# Shaping a minibinder against a Rap1a immunity protein

A methionine lies at the heart of this site, offering its flexible, greasy side chain from a helix that also carries a phenylalanine and a valine. The target is a Rap1a immunity protein domain-containing protein from Hyphomicrobiales, and the sequence shown may be just one domain of it. The binder has 68 residues and meets it with two helices. All structures here are computed, and calculation rather than measurement decides whether a change strengthens, weakens or maintains binding.

Target sequence: MLQVKTLALASLIALSATQGYAQSQPEPSPQMAEFFAFDREAQEAFIGNGINMIGVVASQTASDIARCMNSWYSADSESQREKHAEIIDAMRRLPQYQPAAIVLAVVEKHCGKFERDE

Starting binder: QKGKKNSKKSKLKELEQVLKQWNKFQIKVLRRKAKKGDDDKLSDEEKEEELKEFLKIAKKFIEVIKKN

A model of the two together, with the target as the first chain:
């Protein structure tokens, strides 16, 4: 229910990784199933565009998050591929969520959470 | 404490809706690209429409974050 999904999103990798290894993987959401049907190049483009959108949002709402994102997702293509791989791995472990939600969760894990209540 | 909990849930729902719109837009772009090859060159009008949609979604995202 809502609490299970909220908890899983907030502690995505630790909780889901444990349960994923002990149980069969959850069913992919329709959006995630469609994402996985694209090849790797398209998947990485999706993720990069998503990080860029979050960066635009951060530059207007939370300059410290934006500064962190510039350092974390630097203009080095090999470094960016590592970040894409981390996000794709998270998507494989948590396929029940939509892809953009996982992109946002990983960015927030590294750079801080956007203010949503206040 | 109605305001605190409802406000948090409302913002989370609005964020989820924005993320859903963003997923739909990006998938549409990727499907068009895969079908037409890199595109046969979207016209200038089509490129402008995609940029407008990107910025519209970013604006909604900003509004959810900034809602006071």
């Amino acid at each position: 229910m809502l609490q299970v999904k909220t908890l899983a999103l907030a502690s995505l990798i630790a909780l889901s990784a444990t349960q994923g290894y002990a149980q069969s993987q959850p069913e992919p959401s329709p959006q995630m199933a469609e994402f996985f049907a694209f090849d790797r190049e398209a998947q990485e483009a999706f993720i990069g565009n998503g990080i860029n959108m979050i960066g635009v949002v951060a530059s207007q709402t939370a300059s410290d998050i934006a500064r962190c994102m510039n350092s974390w997702y630097s203009a080095d293509s090999e470094s960016q591929r590592e970040k894409h791989a981390e996000i794709i791995d998270a998507m494989r472990r948590l396929p029940q969520y939509q892809p953009a939600a996982i992109v946002l969760a990983v960015v927030e894990k590294h750079c801080g959470k956007f203010e949503r209540d206040e | 404490q109605k305001g605190k909990k409802n406000s948090k849930k409302s913002k989370l729902k609005e964020l989820e809706q924005v993320l859903k719109q963003w997923n739909k837009f990006q998938i549409k772009v990727l499907r068009r690209k895969a079908k037409k090859g890199d595109d046969d060159k979207l016209s200038d009008e089509e490129k402008e429409e995609e940029l407008k949609e990107f910025l519209k979604i970013a604006k909604k995202f900003i509004e959810v974050i900034k809602k006071n």

In the starting model, the binder's first helix runs from target R116, past L104, A100 and M53, to F46 and F38. The second covers target M53, V57, T61 and F114. Each step alters the current lead, the best design so far, and is compared with it.

## Step 1: I62P

I62P is strongly disfavored by the calculation. Binder I62, in the second helix, rests against target V57, Q60 and T61, while the proline variant cannot be placed on the target with confidence. Proline lacks the amide hydrogen that a helix needs, so it probably distorts the backbone as well as removing a nonpolar contact.

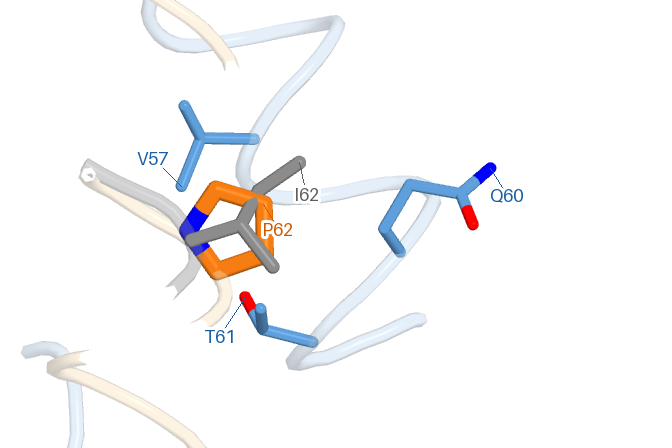
I62P laid onto the earlier design's pose near target V57, Q60 and T61, with the old side chain gray, the new one orange and target residues blue. These views use one predicted model apiece and draw its polar contacts as dashes; the description keeps to bonds found in a majority of the models.

## Step 2: I65D

With I65D, predicted affinity is far lower. Binder I65 lies about one turn beyond I62 and touches target T61 and F114. No reliable complex emerges with aspartate. A likely reason is that a carboxylate beside an aromatic ring gives up its water and gets little in return.

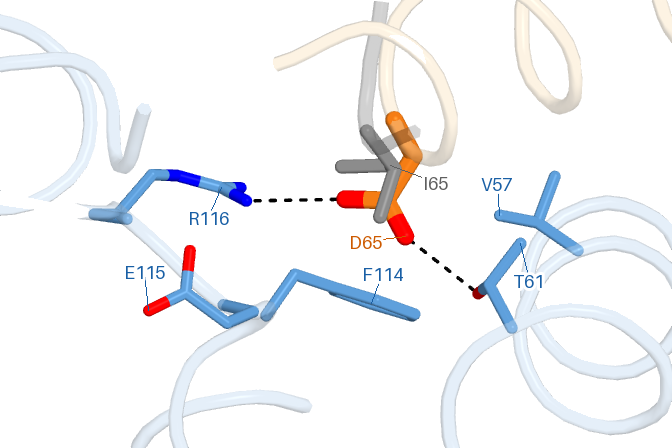
I65D near target V57, T61, F114 and R116.

## Step 3: K20S

K20S leaves predicted affinity essentially unchanged. Lysine and serine at this first-helix position both only graze target Q98, which suggests that the long side chain contributes little. Binder L15 also loses contact with target L104, at no evident cost. The starting design remains the lead.

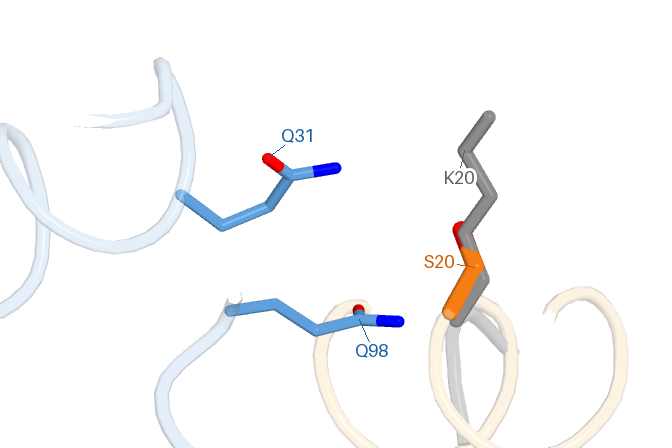
K20S near target Q31 and Q98.

## Step 4: K20S and K66R

The calculation is indifferent to K20S combined with K66R. Binder S20 again brushes target Q98. Near the end of the second helix, K66 leans on target T61, whereas R66 makes a hydrogen bond to the backbone of target Q60. An exposed hydrogen bond competes with water, which may be why this one brings no gain. Neither change is kept.

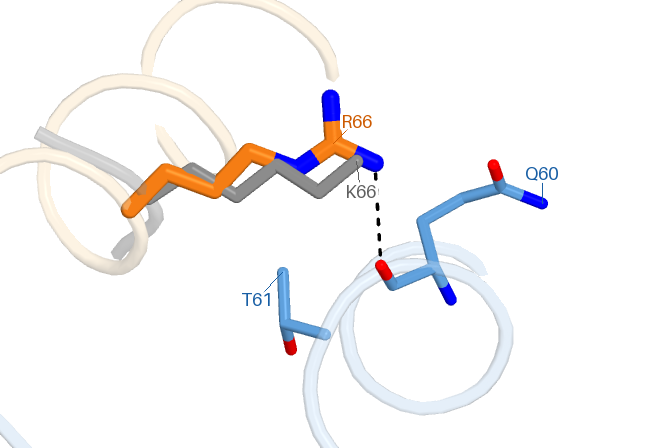
K66R beside target Q60 and T61.

## Step 5: I62A

I62A makes a poorer predicted binder. Alanine hardly reaches target V57, Q60 and T61, the residues that isoleucine covers. Binder L15 also loses target L104 and R116, and binder K66 loses T61. Since alanine suits a helix well, the penalty probably reflects lost packing. It is milder than with proline, which may disturb the backbone too.

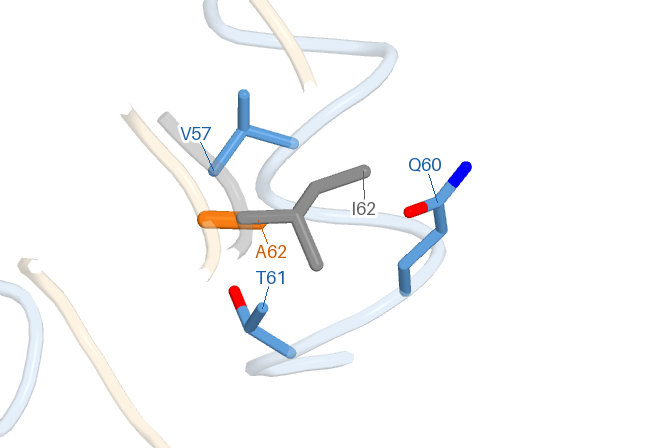
I62A facing target V57, Q60 and T61.

## Step 6: Q26F and I62F

Together, Q26F and I62F are predicted to destabilize the complex severely. In the lead, binder Q26 sits against target F46, and I62 against V57, Q60 and T61. With both phenylalanines, the binder's position becomes uncertain. Either rigid ring might crowd the interface, but this step cannot tell us which is responsible.

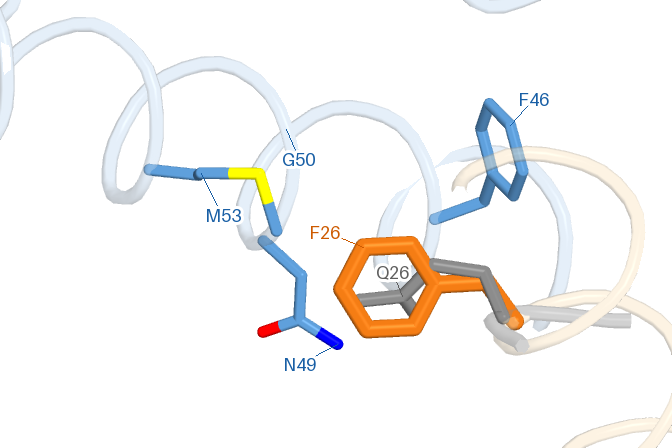
Q26F near target F46, N49, G50 and M53.

## Step 7: L15Y

Predicted affinity is higher with L15Y. Like leucine, tyrosine at this first-helix position contacts target L104 and R116, and it adds a hydrogen bond to R116. Tyrosine plausibly suits this mixed surface because it pairs a nonpolar ring with a polar tip.

Other contacts shift as well. Binder W22 gains target L104, binder A34 reaches target F38, and binder Q26 forms a hydrogen bond to the backbone of target F46. Meanwhile, binder L19 leaves target A101 and L104, and binder I27 leaves target E34. The gain may therefore involve the seating of the whole helix. This variant becomes the current lead.

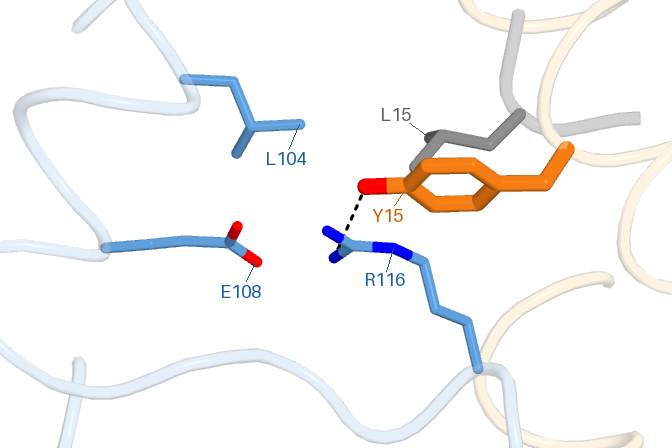
L15Y among target L104, E108 and R116.

## Step 8: K67M

K67M is favored by the calculation. Binder position 67 lies in the tail after the second helix, and neither lysine nor methionine holds a lasting contact with the target. The only addition is far away, where binder R31 now nestles against target E34, so the contacts do not explain the result. M67 joins Y15 in the lead.

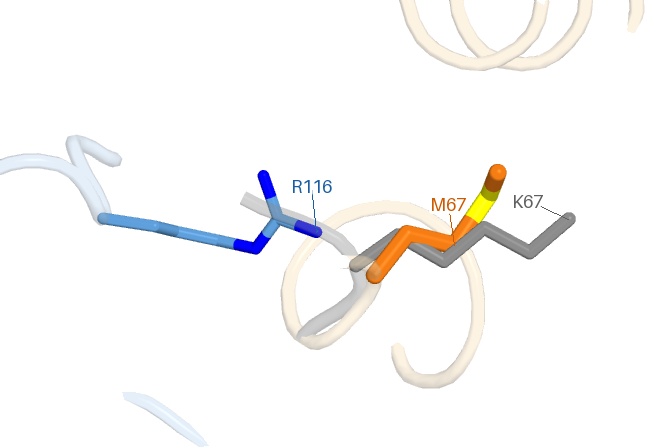
K67M near target R116.

## Step 9: Q26L

Q26L is expected to hurt binding. In the current lead, binder Q26 touches target F46 and N49, with hydrogen bonds to the F46 backbone and to N49. Leucine keeps both neighbors and adds target G50, but its side chain cannot form hydrogen bonds. The position seems to need a polar group more than extra nonpolar surface, and Q26 stays.

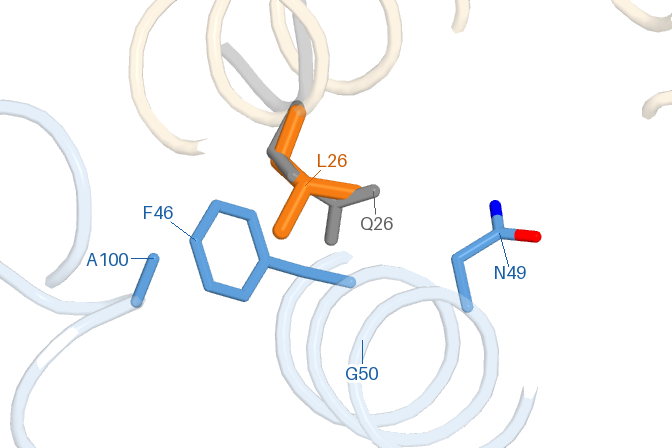
Q26L beside target F46, N49 and G50.

## Step 10: W22F

W22F yields a much poorer predicted binder. Binder W22, in the first helix, spans target G50, M53, I54, A100 and L104. The smaller phenylalanine retains all but L104. Elsewhere, binder R31 loses its packing with target E34, and binder F54 separates from target V56. The smaller ring may fit less well among these particular neighbors, though the contact losses look modest for so large a drop.

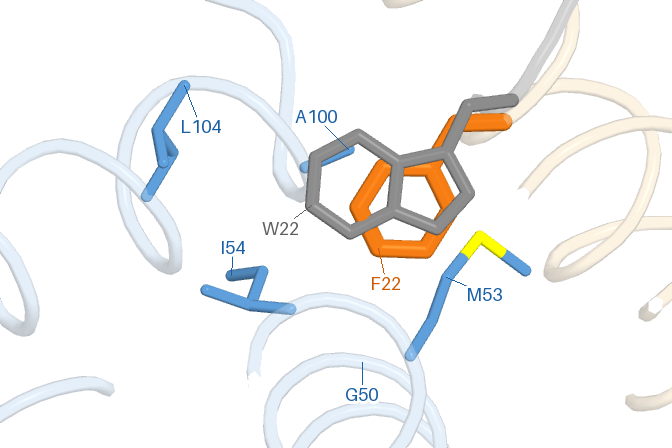
W22F among target G50, M53, I54, A100 and L104.

## Step 11: L30E and K66W

The pair L30E and K66W lowers predicted affinity sharply. Binder L30 occupies a nonpolar patch formed by target F35, F38, A42 and F46, while K66 touches target T61 and makes a hydrogen bond to the Q60 backbone. The variant has no dependable docked arrangement. Glutamate among three phenylalanines is chemically unpromising, but so is a bulky ring at a polar edge, and their effects cannot be separated here.

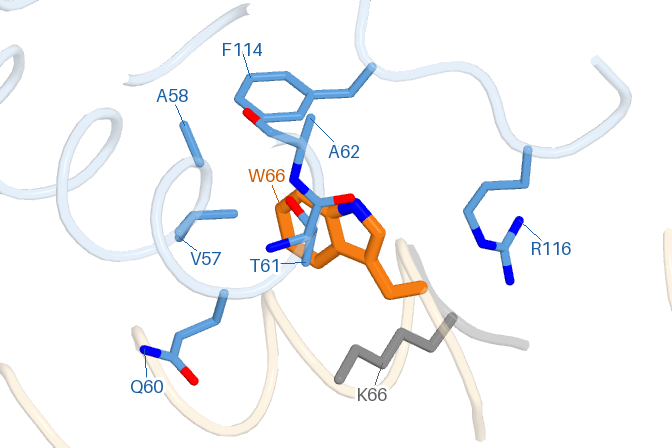
K66W laid onto the earlier design's pose near target V57, Q60, T61 and F114.

## Step 12: K66M

The calculation heavily disfavors K66M. Methionine preserves the contact of binder K66 with target T61 but loses the hydrogen bond to the Q60 backbone. That bond is unlikely to be the whole story, because gaining one in step 4 made no difference. Lysine and arginine share a charged, water-friendly tip, and that may be what this position needs.

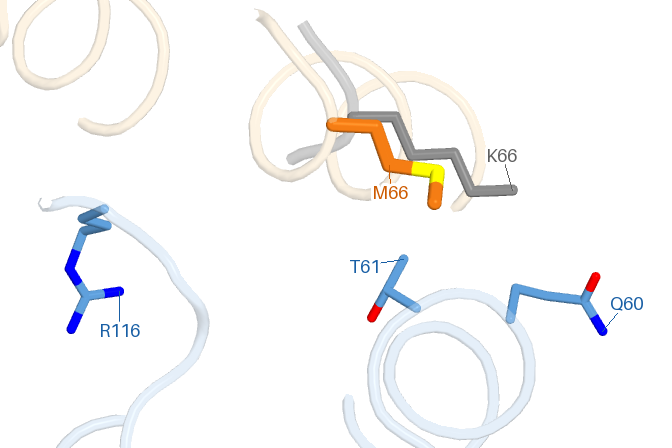
K66M near target Q60, T61 and R116.

## Step 13: V64E

V64E is predicted neither to stabilize nor to destabilize the complex appreciably. Neither side chain at this second-helix position stays in contact with the target. Elsewhere, binder K11 approaches the like-charged target K113, binder L12 meets target Y97, and binder W22 loses target I54, A100 and L104. These shifts have no clear net effect, which cautions against blaming step 10 on the L104 contact alone. The lead keeps V64.

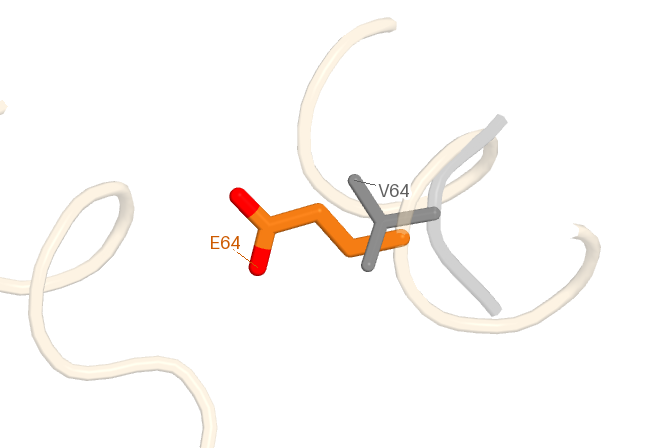
V64E, with no target residue close enough to be drawn.

## Step 14: W22F and N23D

W22F together with N23D gives a better predicted binder. Binder F22 now touches target N49, G50 and M53, giving up tryptophan's contacts with I54, A100 and L104. Binder N23 touches target Q98 and A100 in the lead, whereas D23 meets Q31, F46, P99 and A100. Both make a hydrogen bond to the A100 backbone.

Binder Y15 gains a hydrogen bond to the backbone of target E115, and binder L19 settles against target A100 and A101. Three contacts disappear: binder I27 with target F46, binder A34 with target F38, and the packing of binder R31 with target E34.

Step 10 tests W22F alone on the same lead, so N23D accounts for the reversal. Target A100 lies near the start of a helix, where free backbone NH groups welcome a carboxylate. Aspartate may anchor there and reseat the binder in a way that accommodates phenylalanine. Its effect beside tryptophan is untested. Both changes are carried forward.

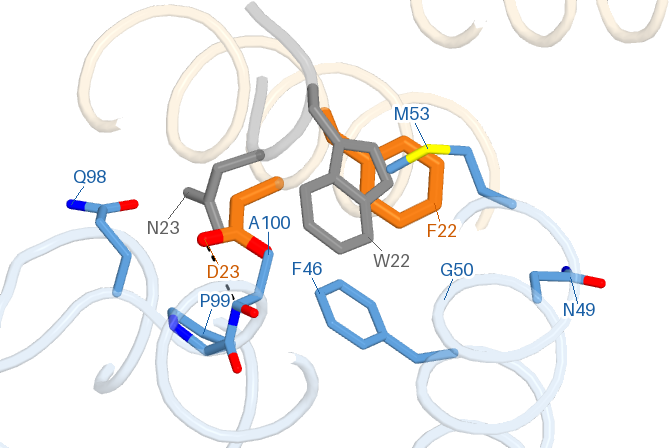
W22F and N23D beside target F46, N49, G50, M53, P99 and A100.

## Step 15: K66R

On the updated lead, K66R has no appreciable effect on predicted affinity. Binder K66 now only skims target Q60 and T61, and arginine again forms a hydrogen bond to the Q60 backbone. As in step 4, the two positive residues appear interchangeable, and lysine stays.

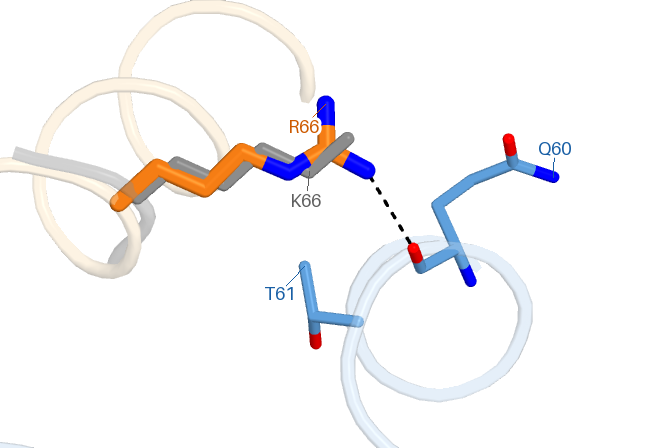
K66R next to target Q60 and T61.

## Step 16: K20I and F22T

Combining K20I with F22T is expected to hurt binding greatly. In the lead, binder K20 contacts target Q98, and F22 covers target N49, G50 and M53. The variant finds no trustworthy binding position. Loss of the aromatic ring is a plausible cause, given the earlier tolerance of serine at position 20. However, both new residues are β-branched and could strain the helix, and neither is tested alone.

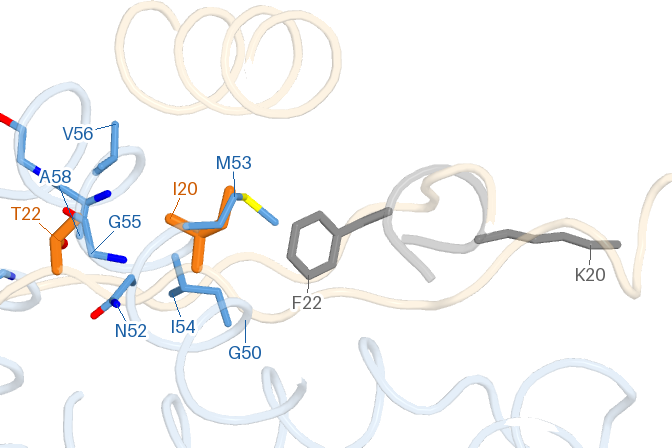
K20I and F22T laid onto the earlier design's pose, with target G50, N52, M53 and V56 among the residues drawn.

## Step 17: F61P

Predicted affinity falls steeply with F61P. Binder F61 lies across target M53 and V57, and with proline the model cannot settle on a placement. The change removes a large nonpolar surface and probably kinks the second helix, echoing I62P next door.

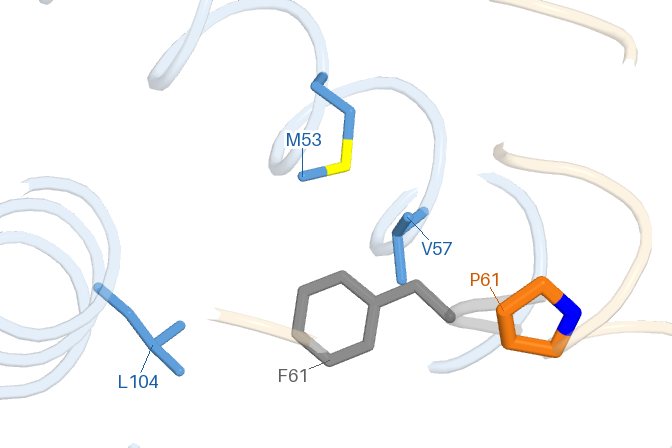
F61P near target M53, V57 and L104.

## The resulting design

The best design overall is the lead from step 14, carrying L15Y, W22F, N23D and K67M. It is a far better predicted binder than the starting design, and its interface is modelled with confidence.

Final binder: QKGKKNSKKSKLKEYEQVLKQFDKFQIKVLRRKAKKGDDDKLSDEEKEEELKEFLKIAKKFIEVIKMN

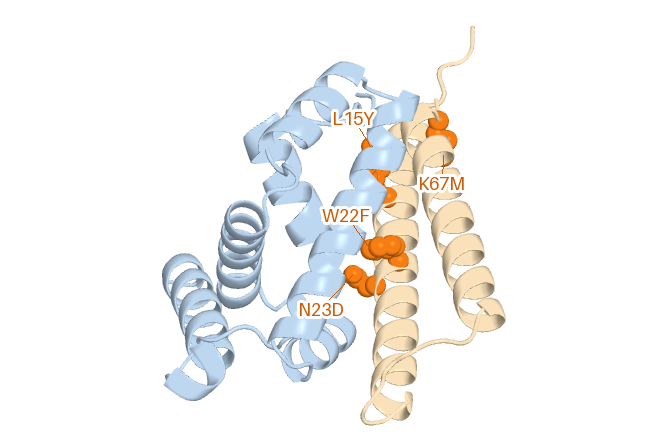
The whole final complex, with the target pale blue, the binder pale orange and the side chains that differ from the start as orange spheres.

## What this target wants from a binder

The predictions favor a nonpolar core around target M53 and V57, supplied by binder F22, F54, F61 and I62 and extended by I65 toward target F114. Position 62 does best with isoleucine among the residues tried. Position 22 appears to need an aromatic ring, with phenylalanine favored only alongside D23. Binder L19 and L30 cover further nonpolar patches around target A100 and F46, though neither is changed alone.

Around that core, the calculation favors well-placed polar groups: tyrosine at binder position 15 beside target L104, E115 and R116, aspartate at 23 against the target A100 backbone, and glutamine at 26 against the target F46 backbone. Position 66 prefers lysine or arginine. Methionine at 67 is favored for reasons the contacts do not reveal, while serine at 20 and glutamate at 64 are tolerated.

The predictions argue against proline in the second helix, aspartate at 65, alanine at 62, and nonpolar replacements at 26 or 66. They also favor choosing positions 22 and 23 together, since the computed value of a side chain can depend on its neighbor.